Fitting a nanobody to an aromatic surface on a DUF427 protein

A protein surface that mixes aromatic rings with charged side chains poses a chemical problem. The rings offer nonpolar area to cover, but nearby charges give up water when buried and need partners in return. The site considered here, on a DUF427 domain-containing protein from Rhodospirillales, was such a surface, and the binder was a nanobody. All structures and outcomes were computed, so each verdict came from a prediction rather than an experiment.

The target sequence was: MTDESHRAEISMAGEPYVAKVAGVTVARSDRAMVLEEVYGEKSYPPVIYFPREDVAAESLQPTDHHSHCPIKGDASYFTVKADGEALENAAWTYPQPLPQAAAVKGYVAFYPDKVIVERA

The starting nanobody was: QVQLQESGGGTVQPGGSLKLSCSAAPEPMAFVKVVGWFRQAPGQEREFVAGIVMKDGSTYYADSVKGRFTISRDNAMNAVYLQMNSVKAEDTAVYYCAAMLELSLKFREKDFDYWGQGTQVTVSS

Numbering runs sequentially along each chain and follows no antibody scheme. Mutated residues always belonged to the binder, and each step was built on the running best and compared with it.

At the start, the binder's CDR1 loop lay against target residues including Tyr44, Trp92 and Tyr111. Its CDR3 loop met the target's Tyr39, Lys42 and Tyr44, while its framework reached His65, Asn89 and Lys114 of the target.

The first step changed Leu101 to Tyr and Tyr114 to Trp, both in CDR3. Each old residue had rested on the target's Tyr44, and Tyr114 also touched its Tyr39. Predicted affinity was higher, and both mutations were carried forward. Tyr101 added the target's Pro45 to its contacts, and Trp114 added Lys42. The larger rings probably covered more surface, though neither could be credited alone.

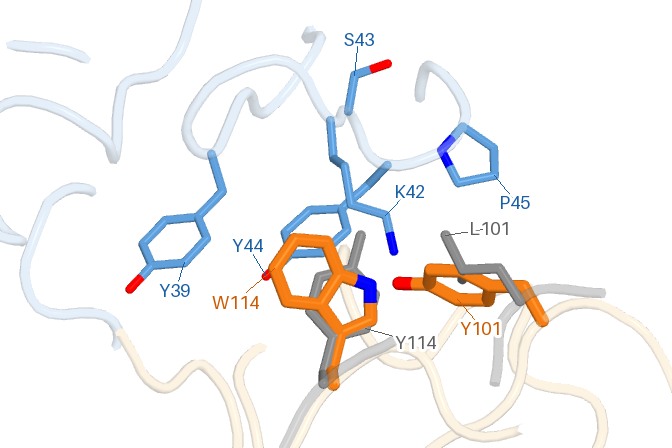
Leu101 to Tyr and Tyr114 to Trp, with old side chains gray, new ones orange, and target residues, including Tyr39, Lys42, Tyr44 and Pro45, blue. Only one of the repeated predictions is pictured each time, with dashes for its possible hydrogen bonds; the text goes by what most predictions agree on, which may be fewer bonds.

Step two moved to CDR1, with Pro28 to Glu and Phe31 to Ser. The proline had touched the target's Tyr44, and the phenylalanine its Pro45 and Pro112. The calculation strongly disfavored the pair. Glu28 still reached Tyr44 but sat near the target's Glu37, while Ser31 kept only Pro45. Charge repulsion and lost nonpolar contact were both plausible causes.

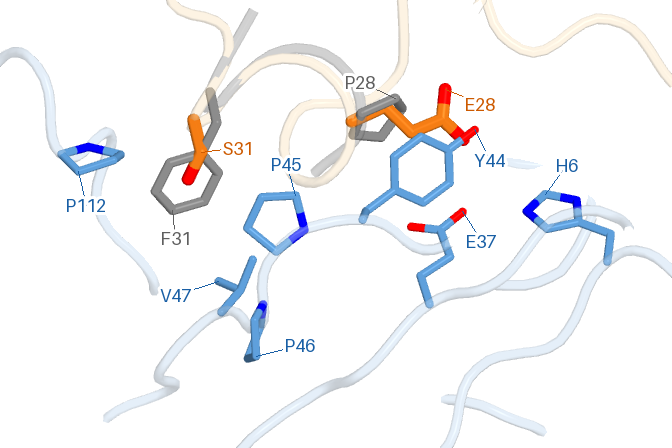
Pro28 to Glu and Phe31 to Ser, near the target's Glu37, Tyr44, Pro45 and Pro112.

In step three, Glu27 went to Pro and Pro28 to Phe. Pro28 had leaned on the target's Tyr44. Glu27 had formed a salt bridge with the target's Lys72 and hydrogen bonds with its Tyr49, Trp92 and Tyr94, while lying close to its Glu37. The change was predicted to improve binding and became the running best. Pro27 nestled against the target's Val47, Trp92 and Tyr111, Phe28 stayed on Tyr44, and the binder's Pro26 gained a backbone hydrogen bond to Lys72. The glutamate's polar bonds may not have repaid the cost of burying it near another acid, and consecutive prolines may have stiffened the loop in a useful shape.

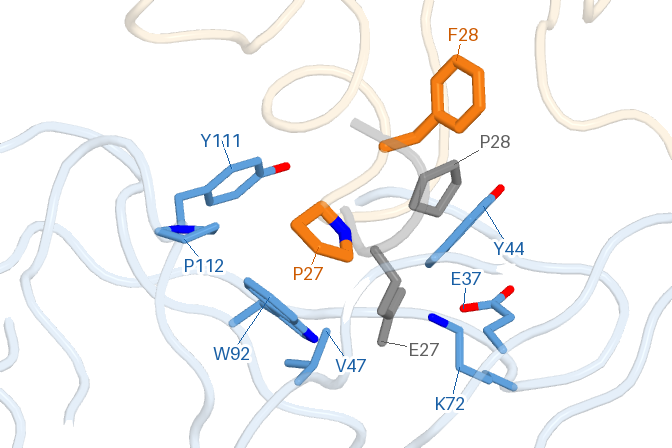
Glu27 to Pro and Pro28 to Phe, among the target's Glu37, Tyr44, Val47, Lys72 and Trp92.

Next came Pro26 to Glu and Ala30 to Leu. Besides its backbone bond, Pro26 had fitted against the target's Ala75, Tyr77, Trp92 and Tyr111, while Ala30 touched the target's Pro112 and Asp113. Predicted affinity was much lower. Glu26 made a salt bridge to Lys72 and hydrogen bonds to the target's Trp92 and Tyr94, and Leu30 added Tyr111. However, Glu26 no longer touched Tyr77, and the binder's Pro27 lost its packing. New polar bonds apparently could not compensate for a disturbed loop.

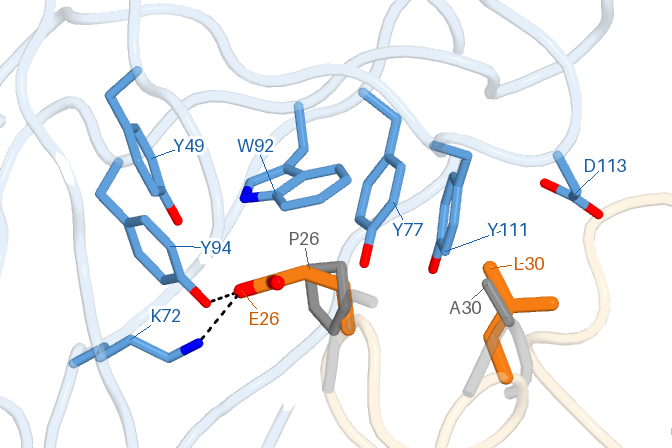
Pro26 to Glu and Ala30 to Leu, with the target's Lys72, Tyr77, Trp92, Tyr94 and Tyr111.

Step five paired Pro27 to Leu with Asp113 to Tyr. Pro27 had sat on the target's Val47, Trp92 and Tyr111, and the binder's Asp113 had made a salt bridge with the target's Lys42. The predicted effect was strongly negative, and the nanobody could not be placed with confidence. There were thus no new contacts to interpret, although losing either the rigid ring or the charge pair could have mattered.

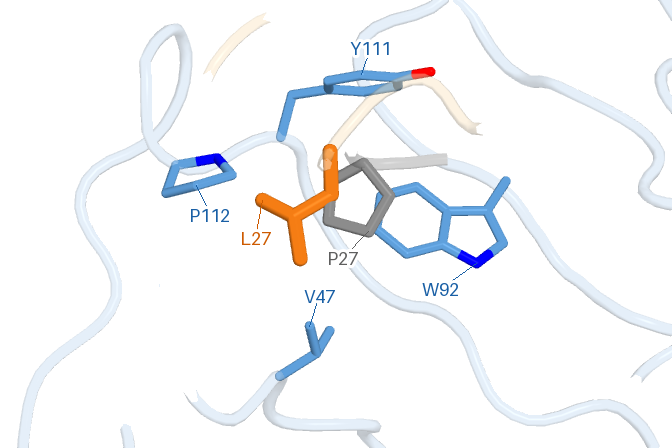
Pro27 to Leu, overlaid on the earlier pose beside the target's Val47, Trp92 and Tyr111.

Step six combined Phe28 to Leu, Ala30 to Arg and Asp113 to Glu. On the target, the old residues had met Tyr44, the Pro112 and Asp113 pair, and Lys42, respectively. This set was predicted to impair binding severely, and its placement was uncertain. Glutamate preserved the negative charge, so suspicion fell more on the bulky arginine or the missing ring.

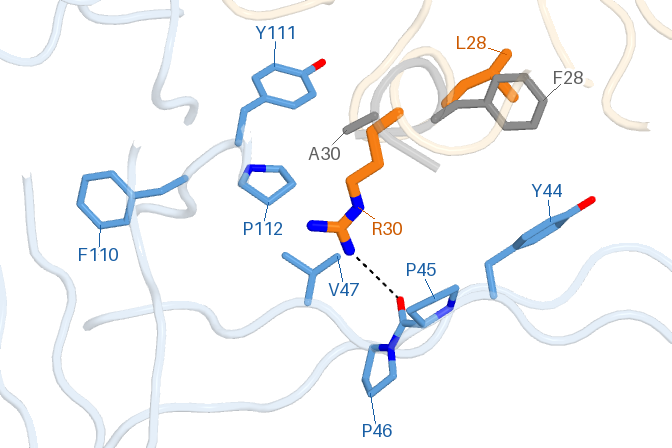
Ala30 to Arg and Phe28 to Leu, near the target's Tyr44, Tyr111 and Pro112.

Pro26 to Gln and Ala30 to Ile followed, replacing the proline beside the target's Tyr77 and Trp92 and the alanine beside its Pro112. The pair was predicted to be very harmful, with no reliable binding geometry. Glutamine is neutral, which hinted that added charge had not been the only trouble in step four.

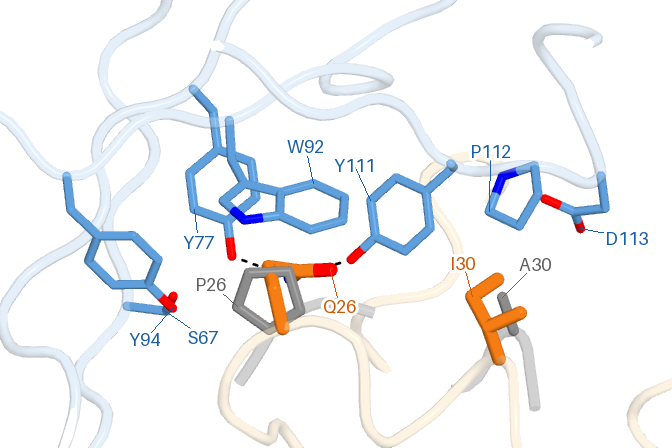
Pro26 to Gln and Ala30 to Ile, with the target's Tyr77, Trp92, Tyr111 and Pro112.

Step eight changed Pro26 to Met and Pro27 to Ser, where both prolines had touched the target's Trp92 and Tyr111. Predicted affinity fell sharply, and no dependable complex emerged. Proline restricts backbone rotation, so replacing both may have left the loop too flexible.

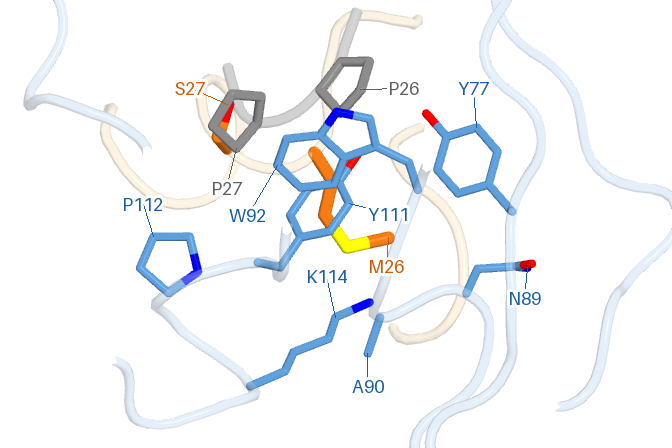
Pro26 to Met and Pro27 to Ser, superimposed on the earlier pose near the target's Tyr77, Trp92 and Tyr111.

In step nine, Pro27 went to Met and Phe31 to Tyr. Both had touched the target's Val47, and Phe31 also lay on its Tyr44 and Pro45. The variant was heavily disfavored by the calculation, which left its position unresolved. A hydroxyl might fit poorly in that nonpolar spot, but the loss of Pro27 could also have been responsible.

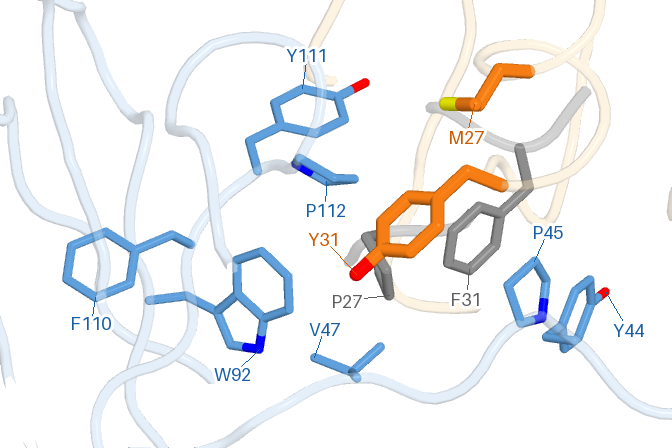
Phe31 to Tyr and Pro27 to Met, beside the target's Tyr44, Pro45, Val47 and Trp92.

Step ten brought Pro26 to Leu, Phe31 to Leu and Asp113 to Ser. The old residues had contacted the target around Tyr77, Pro45 and Lys42, respectively. Binding was predicted to be far weaker, and the model settled on no trustworthy arrangement. With separate parts of the interface altered together, the cause could not be assigned.

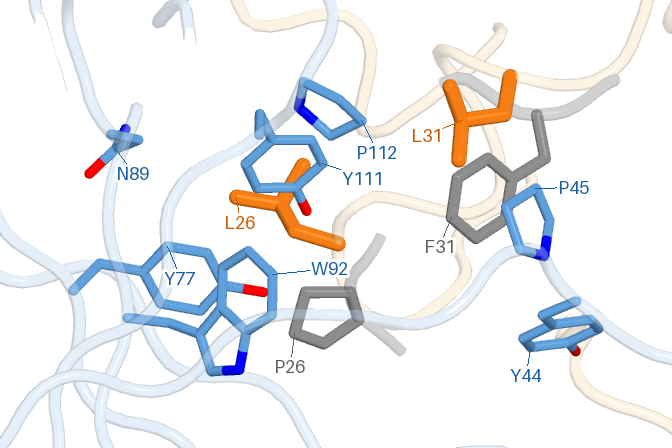
Phe31 to Leu and Pro26 to Leu, laid onto the earlier pose with the target's Pro45, Tyr77 and Trp92.

Step eleven made Pro26 to Leu, Phe28 to Tyr and Trp114 to Phe. Pro26 had sat among the target's aromatic rings, Phe28 on its Tyr44, and Trp114 on its Tyr39 and Lys42. The predicted effect was large and negative, again without a credible placement. The aromatic swaps were fairly conservative, making the proline the likelier suspect.

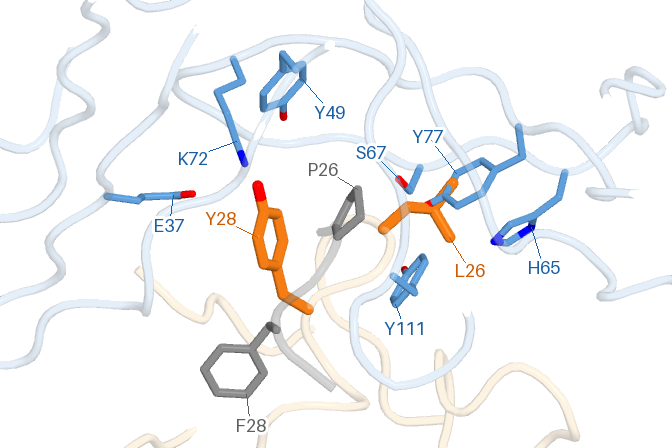
Pro26 to Leu and Phe28 to Tyr, overlaid on the earlier pose near the target's Glu37, Lys72, Tyr77 and Tyr111.

Step twelve took Pro26 to Ile and Phe31 to Leu, at their respective contacts with the target's Trp92 and Pro45. Predicted affinity was far lower, and the docking was unreliable. Both replacements were hydrophobic, suggesting that shape mattered here as well as nonpolar character.

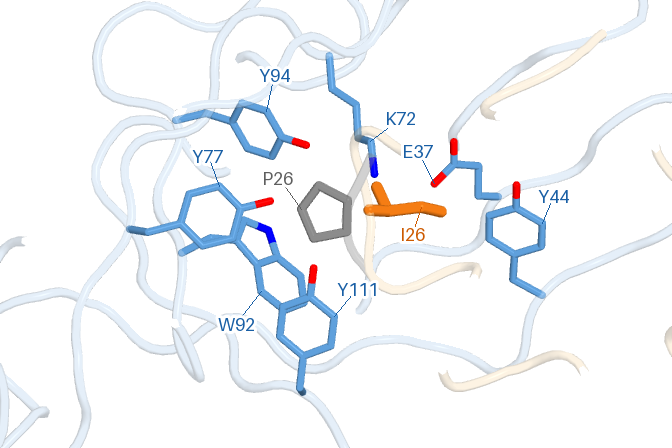
Pro26 to Ile, placed on the earlier pose among the target's Tyr77, Trp92 and Tyr111.

In step thirteen, Phe28 went to Lys and Trp114 to Ile, replacing the rings on the target's Tyr44 and on its Tyr39 and Lys42. These mutations were predicted to impair binding greatly. Lys28 kept Tyr44 and formed a salt bridge with the target's Glu37, but it also approached the target's Lys72, a like charge. Ile114 merely grazed Tyr44. The new ion pair probably could not replace the lost aromatic packing.

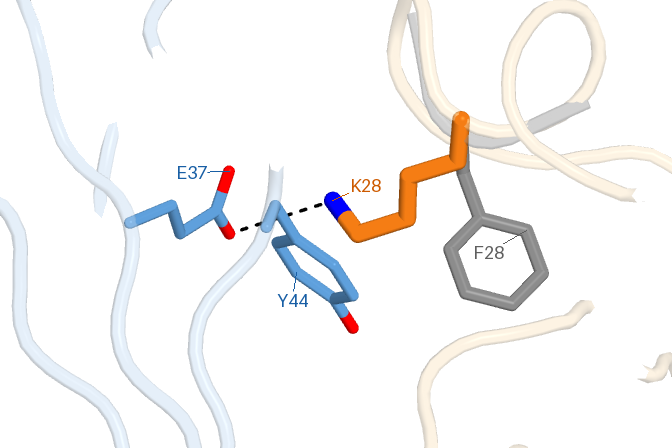
Phe28 to Lys, beside the target's Glu37 and Tyr44.

Step fourteen combined Pro27 to Glu, Phe28 to Ile and Tyr101 to Leu. Pro27 had touched the target's Val47 and Trp92, Phe28 its Tyr44, and Tyr101 by now only brushed its Pro45. The calculation disfavored this by a wide margin. Glu27 recovered its polar network and its closeness to the target's Glu37, while the binder's Pro26 lost its backbone bond to the target's Lys72. Ile28 lay against Glu37 and Tyr44, and Leu101 made no lasting contact. Undoing the CDR1 arrangement from step three was the likely cost.

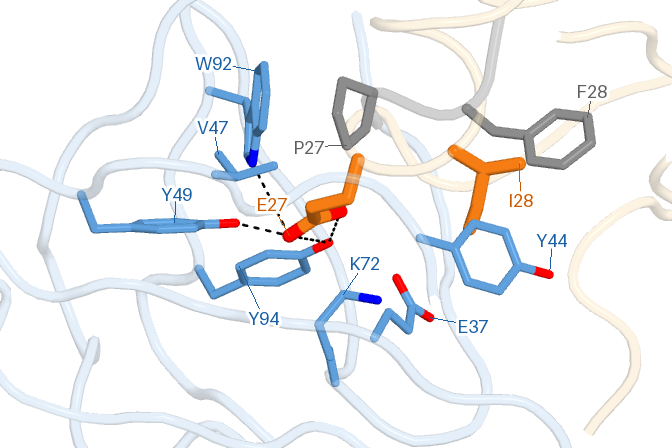
Pro27 to Glu and Phe28 to Ile, with the target's Glu37, Tyr44, Tyr49, Lys72 and Tyr94.

Pro27 to Leu and Ala30 to Tyr made up step fifteen. The proline had met the target's Val47, Trp92 and Tyr111, and the alanine its Pro112 and Asp113. Predicted affinity was lower, though less drastically than in the preceding step. Both new residues kept those partners, and Leu27 added a backbone hydrogen bond to Tyr111. Yet the binder's Pro26 lost the target's Lys72 and Tyr111, and its Asn75 lost a bond to the target's Lys114. The larger side chains seemed to fit at their neighbors' expense.

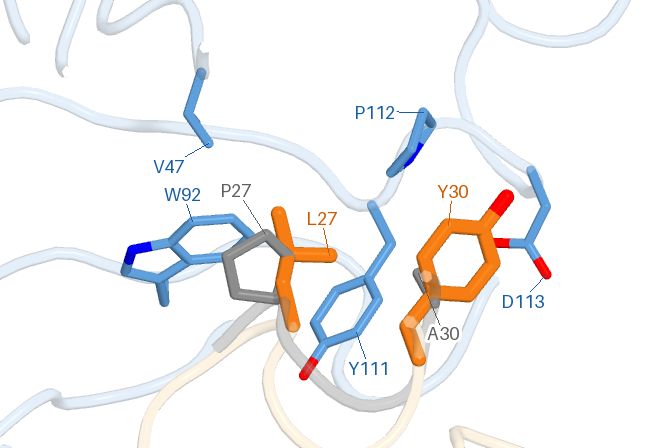
Pro27 to Leu and Ala30 to Tyr, against the target's Val47, Trp92, Tyr111, Pro112 and Asp113.

Step sixteen changed Pro27 to Glu and Trp114 to Tyr, restoring starting residues where the proline had met the target's Trp92 and the tryptophan its Tyr39 and Lys42. The reversal was predicted to be very harmful. Tyr114 kept both partners and added the target's Tyr44. Glu27 again paired with the target's Lys72 near Glu37, and Pro26 again lost its backbone bond. Since Phe28 remained, this suggested that Pro27 had mattered in step three, although the tyrosine may have shared the blame.

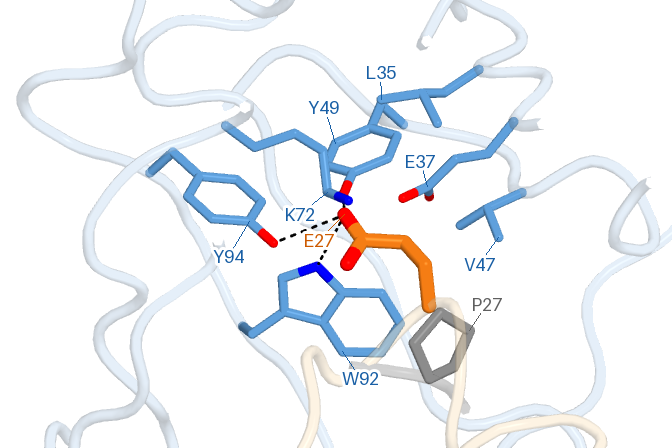
Pro27 to Glu, among the target's Glu37, Tyr49, Lys72, Trp92 and Tyr94.

In step seventeen, Pro26 went to Arg and Pro27 to Leu, replacing both residues on the target's Trp92 and Tyr111. The predicted effect was severely negative, and no convincing bound structure was found. As in step eight, a loop without these prolines may have lost its shape.

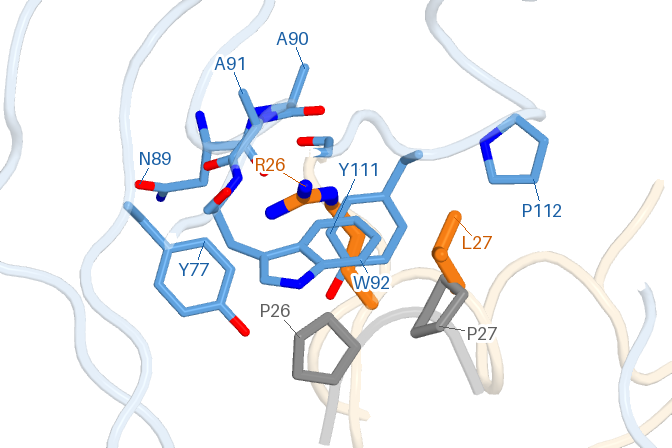
Pro27 to Leu and Pro26 to Arg, superimposed on the earlier pose near the target's Tyr77, Trp92 and Tyr111.

Step eighteen altered CDR3 with Met100 to Lys, Tyr101 to Leu and Ser104 to Asn. Only Tyr101 had a persistent target contact, a slight one with Pro45. The combination was predicted to be helpful and was kept. Lys100 and Asn104 stayed clear of the target, and Leu101 skimmed its Ser43 and Tyr44. The binder's Pro27 traded the target's Tyr111 for Tyr44, and its Asp113 gained a backbone hydrogen bond to the target's Lys42. These small shifts did not clearly explain the gain, which may have arisen indirectly through loop shape.

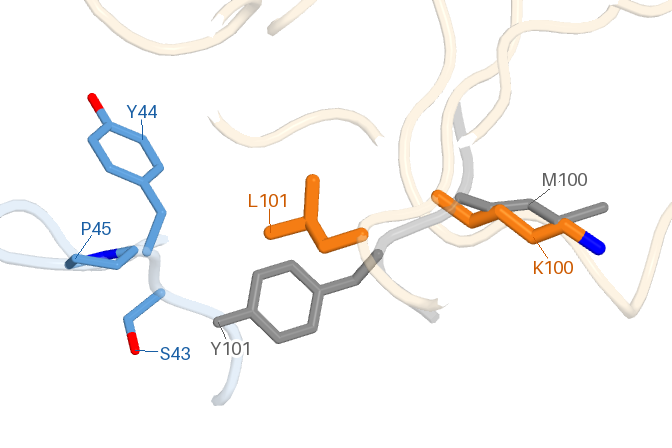
Tyr101 to Leu and Met100 to Lys, near the target's Ser43, Tyr44 and Pro45.

That design was the overall best, with a confidently modelled interface and a predicted affinity far above the start. It carried Glu27 to Pro, Pro28 to Phe, Met100 to Lys, Ser104 to Asn and Tyr114 to Trp, with position 101 back at leucine.

Its sequence was: QVQLQESGGGTVQPGGSLKLSCSAAPPFMAFVKVVGWFRQAPGQEREFVAGIVMKDGSTYYADSVKGRFTISRDNAMNAVYLQMNSVKAEDTAVYYCAAKLELNLKFREKDFDWWGQGTQVTVSS

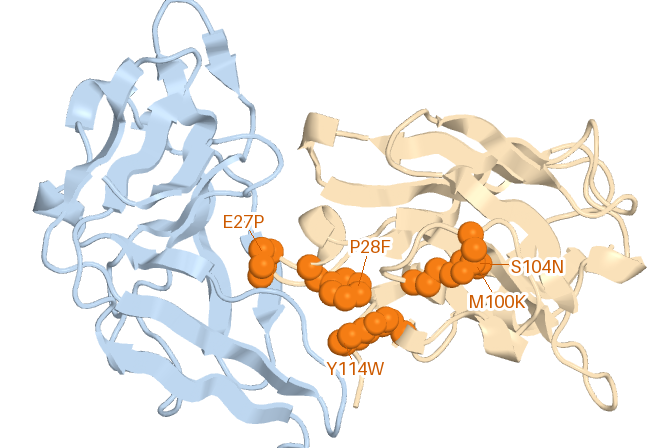
The whole final complex, with the target pale blue, the binder pale orange, and side chains that differ from the start as orange spheres.

Taken together, the predictions favored a rigid, nonpolar CDR1, though no mutation was tested alone. Binder positions 26 and 27 did best as prolines against the target's Tyr77, Trp92, Tyr111 and Val47, with the backbone of Pro26 bonding to Lys72. Phenylalanines at binder positions 28 and 31 covered the target's Tyr44 and Pro45, and a small alanine at 30 suited its Pro112. In CDR3, the favored design had Trp114 on the target's Tyr39 and Lys42, with Asp113 also meeting Lys42, while position 101 appeared to need no ring. The binder's framework residues 75 to 78 supplied further contacts but were never varied.

The calculations argued against replacing either proline, enlarging position 30, giving up the aromatic rings at 28, 31 and 114, or placing charges at 26 to 28, even when those charges found salt bridges. On this surface, close packing by a well-shaped loop was predicted to be worth more than added polar bonds.